# Mutating a nanobody against sporulation protein F

An aspartate projects from a helix of the target, placing a negative charge beside a hydrophobic patch of leucines and isoleucines. The target is stage 0 sporulation protein F, a two-component response regulator from Bacillaceae, and the binder is a nanobody.

Target sequence: MVILVVDDEIGIRLLLEDILSHEGFTVITAENGKEALKQIEIHSIDLMMLDYKLPIIDGIEVVQHLHKNNCGIPVILMSGLIETASEKTENFPQVKSLLEKPFDIQKVVQLVKDILAKSS

Starting nanobody: QVQLVESGGGSVQAGGSLRLSCAASGTTSSIDFMGWFRQAPGKEREGVAALRVGTGRTYYADSVKGRFTVSLDNAKNTVYLQMNSLKPEDTALYYCAAFVFRMDGGIYGGPIIYWGQGTQVTVSA

Every structure and binding effect here is computed, not measured. Residues are numbered sequentially along each chain, without an antibody scheme. Each mutant is made from the parent, the best nanobody so far, and compared with it.

## Phe33Leu

Q: What does a leucine do in place of this CDR1 ring?

A: Predicted affinity decreases, so the starting design remains the parent. Neither nanobody can be placed reliably on the target, leaving no contacts to explain the difference.

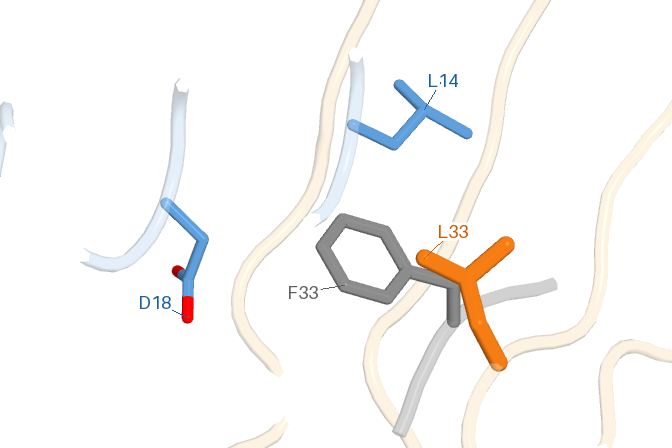
Phe33Leu near target Leu14 and Asp18, with the old side chain gray, the new one orange and target residues blue. Here and below, any dashes link polar atoms that lie close in one sampled model; some don't hold up in repeat predictions, and the text doesn't count them.

## Phe101Tyr/Gly109Tyr

Q: What happens when CDR3 receives two tyrosines?

A: Predicted affinity increases greatly, and this mutant becomes the parent. A credible binding mode now emerges. Tyr101 lies against target Gly11 and Leu15 and hydrogen-bonds to the backbone of Gly11, which has no side chain to shield it. Tyr109 rests on target Pro102, a common pairing of rings. Either mutation, or both, could be responsible.

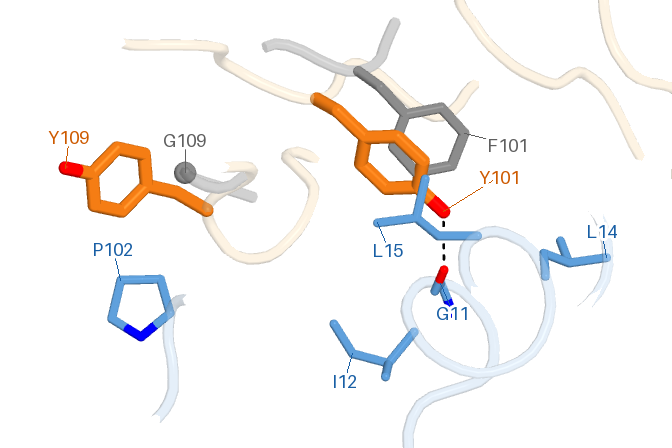
Phe101Tyr/Gly109Tyr with target Gly11, Ile12, Leu14, Leu15 and Pro102.

## Arg52Asn

Q: How does a short, neutral amide compare with arginine in CDR2?

A: It increases predicted affinity and is carried forward. Arg52 lies against target Asp18 and forms a salt bridge with it, whereas Asn52 offers a hydrogen bond. The shorter side chain may satisfy the carboxylate with less crowding and less flexibility to lose.

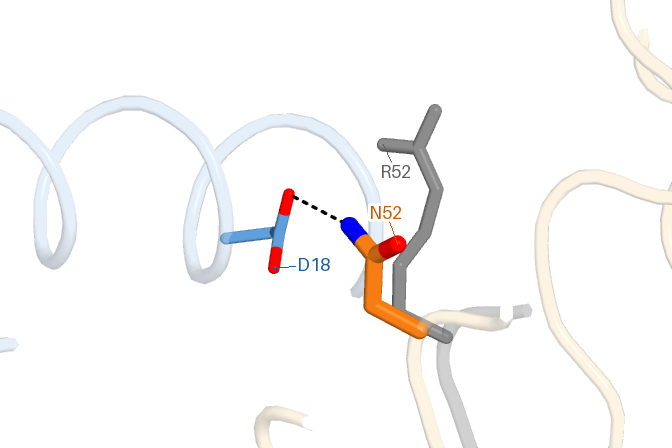
Arg52Asn beside target Asp18.

## Tyr101Ala

Q: What follows from trimming this CDR3 side chain to a methyl group?

A: Predicted affinity decreases sharply, and Tyr101 stays. Alanine gives up the hydrogen bond to target Gly11 and the packing against Gly11 and Leu15. Binder Tyr59 also loses touch with target Leu14, suggesting that Tyr101 helps seat the wider interface.

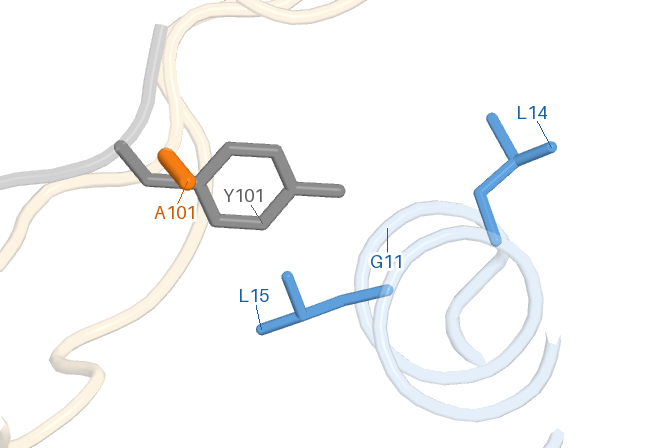
Tyr101Ala with target Gly11, Leu14 and Leu15.

## Phe33Val/Asn52Arg/Tyr59His

Q: What if valine enters CDR1 while CDR2 takes arginine and histidine?

A: A large decrease in predicted affinity leaves the parent in place. In the parent, Phe33 covers target Leu14 and Asp18, Tyr59 lies along Leu14, Glu17 and Asp18, and binder Asn52 and Tyr59 both hydrogen-bond to that aspartate. The mutant has no dependable placement, perhaps because these partners of Asp18 all change at once.

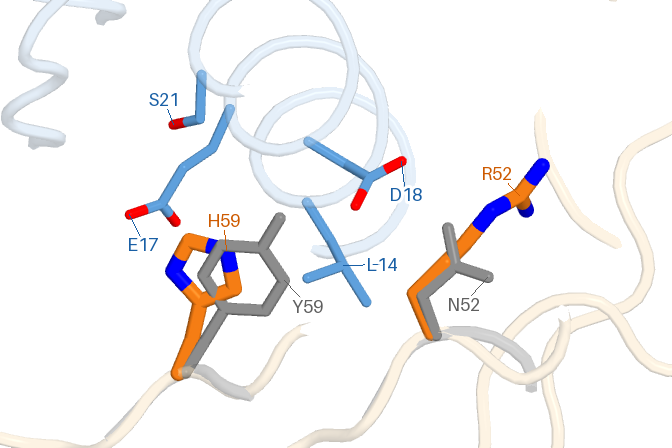
Tyr59His and Asn52Arg, laid onto the parent's pose, with target Leu14, Glu17, Asp18 and Ser21.

## Tyr109Leu

Q: How does an aliphatic side chain compare with this CDR3 ring?

A: Predicted affinity decreases, so the parent keeps Tyr109. The tyrosine rests on target Pro102, while leucine finds no lasting contact, and binder Tyr108 parts from target Ile105. In this parent, the ring may steady CDR3 against the target.

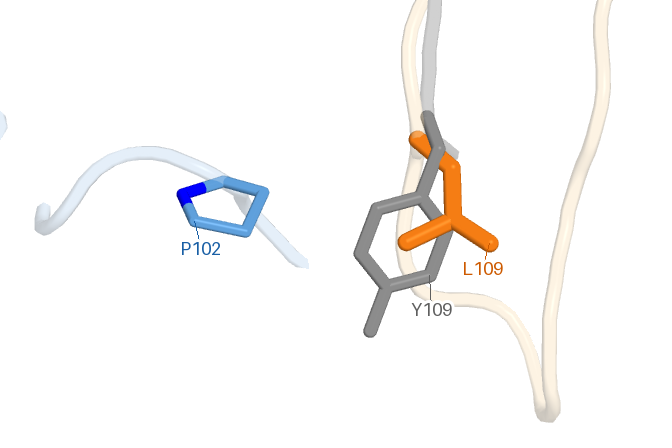
Tyr109Leu beside target Pro102.

## Phe33Met/Tyr109Leu

Q: What does the same leucine do alongside a methionine in CDR1?

A: The pair decreases predicted affinity and is dropped. Met33 preserves the contacts with target Leu14 and Asp18, and here Leu109 does reach target Pro102. Binder Tyr59 shifts from target Leu14 to Ser21, Tyr101 gains a hydrogen bond to the target's Leu15 backbone, and binder Pro111 leaves target Gly11. These mixed changes offer no clear explanation.

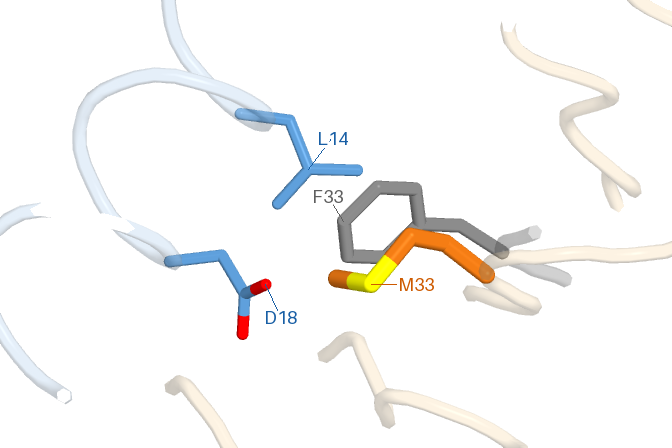
Phe33Met with target Leu14 and Asp18.

## Ala50Leu/Asn52Phe/Tyr109Phe

Q: What comes of making these three positions more hydrophobic?

A: Predicted affinity decreases steeply, and the parent stands. Its Ala50 touches target Leu14, its Asn52 hydrogen-bonds to target Asp18, and its Tyr109 meets target Pro102. The mutant's position is uncertain. Extra bulk in CDR2 may crowd the helix, and phenylalanine cannot replace the amide's hydrogen bond, but no single cause is isolated.

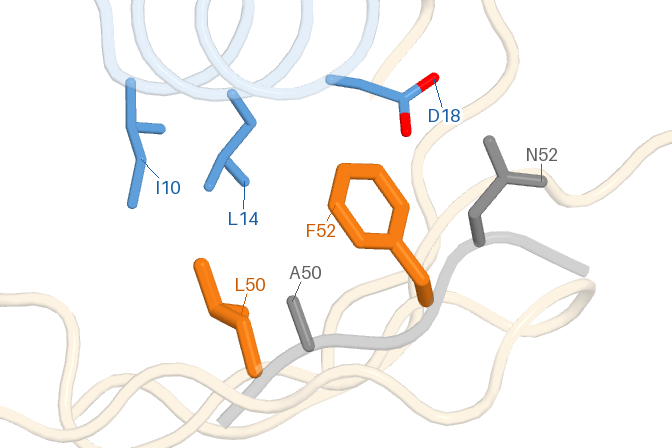
Ala50Leu and Asn52Phe with target Ile10, Leu14 and Asp18.

## Phe33Met/Arg102Leu/Pro111Val

Q: How does Met33 fare when CDR3 also exchanges an arginine and a proline?

A: Predicted affinity increases, and all three mutations enter the parent. Met33 covers target Leu14 and Asp18 as phenylalanine does. Binder position 102 has no persistent contact before or after, and Val111 only grazes target Gly11, against which Pro111 sits.

Binder Tyr101 gains a hydrogen bond to the target's Leu15 backbone, while binder Tyr59 and Tyr108 lose target Leu14 and Ile105, respectively. That new bond also appears in Phe33Met/Tyr109Leu, so the contacts alone do not account for the gain.

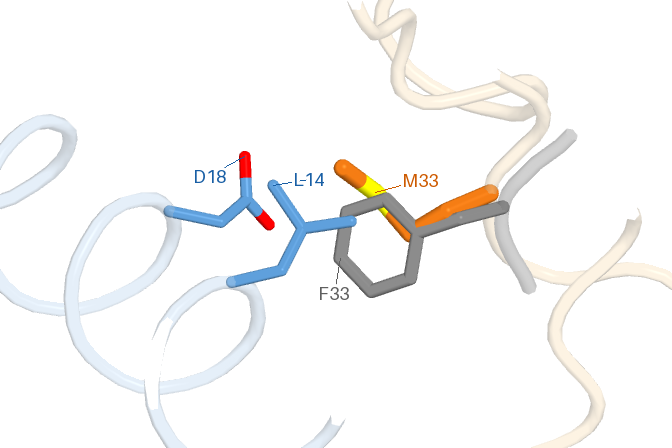
Phe33Met beside target Leu14 and Asp18.

## Tyr101Gln

Q: What happens when a flexible amide replaces this tyrosine?

A: There is a large decrease in predicted affinity, so Tyr101 is retained. Tyrosine fits against target Gly11 and Leu15 and hydrogen-bonds to both backbones, whereas glutamine merely brushes Leu15. Binder Ala50 also loses target Leu14. A polar tip seems insufficient without a ring to position it and cover the surface.

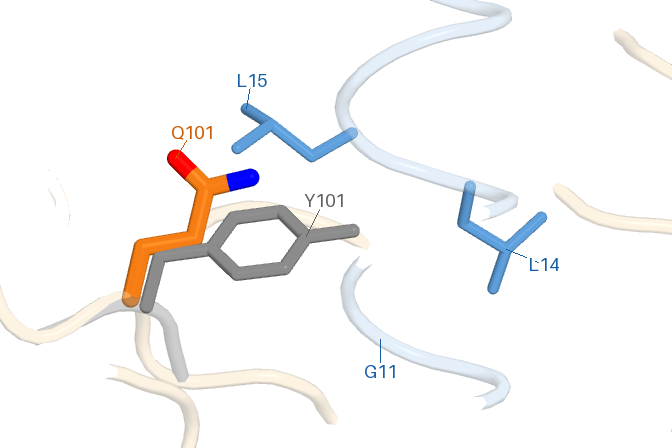
Tyr101Gln with target Gly11, Leu14 and Leu15.

## Asp32Ser/Val100Ile/Met103Leu/Asp104Ser

Q: What is the effect of removing two negative charges and exchanging two hydrophobic side chains?

A: Predicted affinity is essentially unchanged, and the parent is kept. Binder positions 32, 100 and 104 make no sustained contact in either design, and Leu103 meets target Ile105 just as Met103 does. The target probably sees much the same surface.

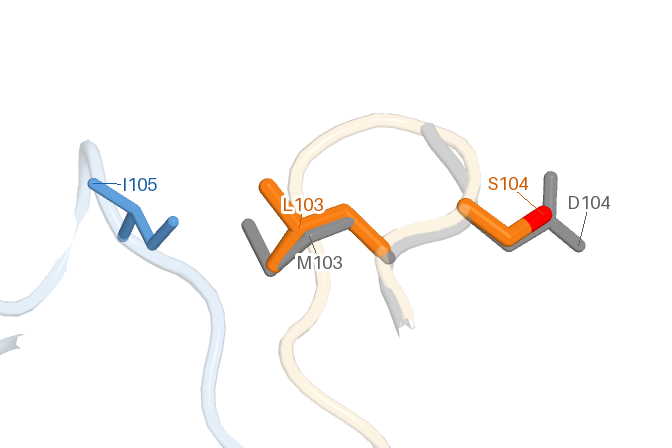
Met103Leu and Asp104Ser near target Ile105.

## Asp32Ser/Met103Leu/Tyr108Leu/Tyr109Leu

Q: What if the CDR1 serine is combined with three leucines in CDR3?

A: This combination increases predicted affinity and becomes the parent. Ser32, like Asp32, has no regular target partner, and Leu103 maintains the contact with target Ile105. Leu108 gives up the tyrosine's contact with target Ile12 but keeps Leu15 and Phe103, including the backbone-to-backbone hydrogen bond with Phe103. Leu109 lets go of target Pro102. Elsewhere, binder Tyr59 gains target Ser21, and Tyr101 loses its bond to the target's Leu15 backbone.

The contacts give no obvious reason for the gain. Tyr108Leu is a plausible contributor, since Asp32Ser and Met103Leu occur in a neutral mutant and Tyr109Leu alone hurts an earlier parent, but it is not tested by itself.

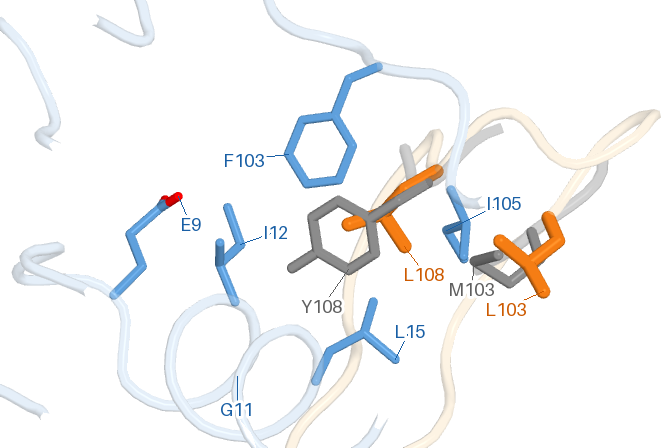
Tyr108Leu and Met103Leu with target residues including Ile12, Leu15, Phe103 and Ile105.

## Met33Arg

Q: What does a positive charge do at this CDR1 position?

A: Predicted affinity decreases greatly, and Met33 stays. Methionine lies against target Leu14 and Asp18. Arginine still touches Leu14, hydrogen-bonds to its backbone and forms salt bridges with target Glu17 and Asp18. However, binder Ala50 loses target Leu14, binder Phe99 loses target Gly11, and Tyr101 trades its Gly11 hydrogen bond for one with Asp18. Burying a charge and disturbing these neighbors may cost more than the salt bridges repay.

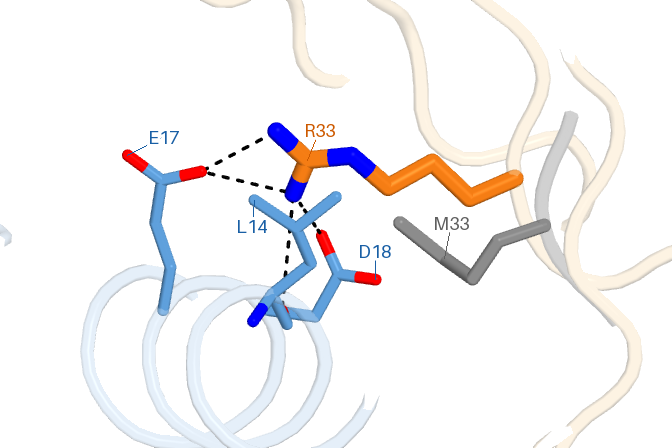
Met33Arg with target Leu14, Glu17 and Asp18.

## Tyr59Ser/Tyr101Ser

Q: How do two serines compare with two interface tyrosines?

A: They decrease predicted affinity sharply and are not adopted. In the parent, Tyr59 spans target Glu17, Asp18 and Ser21 and hydrogen-bonds to Asp18, while Tyr101 engages target Gly11 and Leu15. No trustworthy complex emerges for the mutant. Serine keeps a hydroxyl but presumably lacks the necessary reach and packing surface.

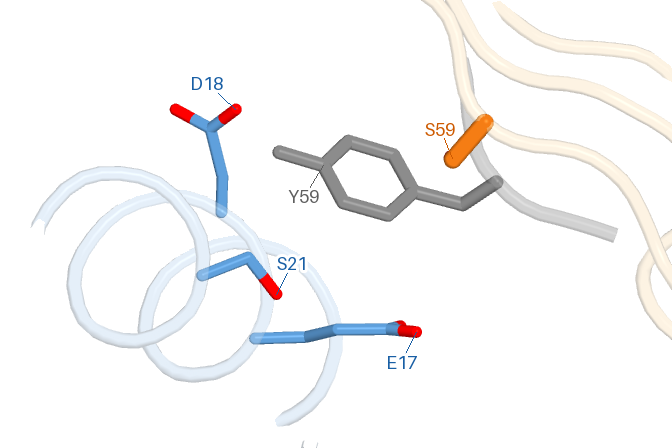
Tyr59Ser with target Glu17, Asp18 and Ser21.

## Ile107Leu

Q: What does moving a side-chain branch do in CDR3?

A: Predicted affinity holds about level, so Ile107 remains. Isoleucine touches target Pro102 and Asp104, and leucine touches Pro102 and Phe103. This target loop appears to accept either shape.

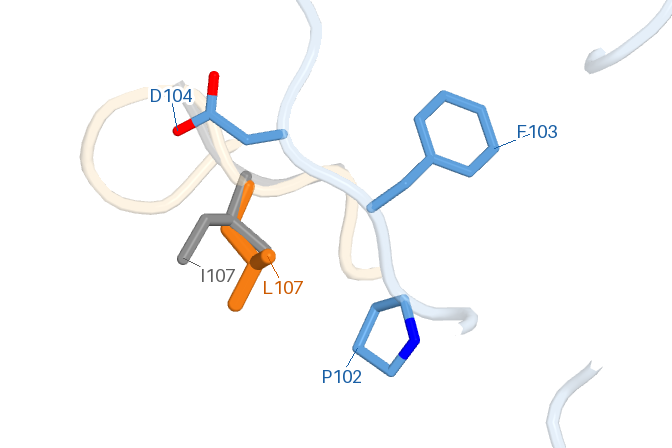
Ile107Leu with target Pro102, Phe103 and Asp104.

## The resulting nanobody

The best design carries Asp32Ser/Phe33Met/Arg52Asn/Phe101Tyr/Arg102Leu/Met103Leu/Tyr108Leu/Gly109Leu/Pro111Val. Its predicted affinity is far above that of the start, and its interface is modelled with confidence.

Final sequence: QVQLVESGGGSVQAGGSLRLSCAASGTTSSISMMGWFRQAPGKEREGVAALNVGTGRTYYADSVKGRFTVSLDNAKNTVYLQMNSLKPEDTALYYCAAFVYLLDGGILLGVIIYWGQGTQVTVSA

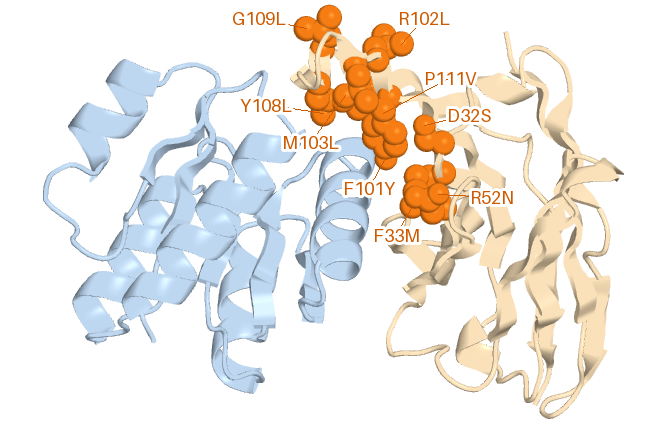
The whole final complex, with the target pale blue, the binder pale orange and side chains that differ from the start as orange spheres.

## What this target wants

Along the helix, the predictions favor tyrosine at binder position 101, where it can cover target Gly11 and Leu15 and hydrogen-bond to the backbone. Around target Asp18, they favor neutral hydrogen-bond donors, the binder's Asn52 and Tyr59. Target Leu14 takes nonpolar partners in Met33, the small Ala50 and Phe99, while framework Phe37 and Trp115 join Phe99 against target Ile10.

At target Pro102 through Ile105, the favored design presents aliphatic Leu103, Ile107 and Leu108, with backbone hydrogen bonds from binder Gly106 and Leu108. Conservative exchanges at binder positions 103 and 107 appear tolerated.

The predictions argue against alanine or glutamine at binder position 101 and, from combined mutations only, against replacing Tyr59 or putting bulky hydrophobic groups at 50 and 52. They also disfavor arginine at 33 or 52: although this helix is acidic, uncharged side chains at both positions give higher predicted affinity than a salt-bridging arginine.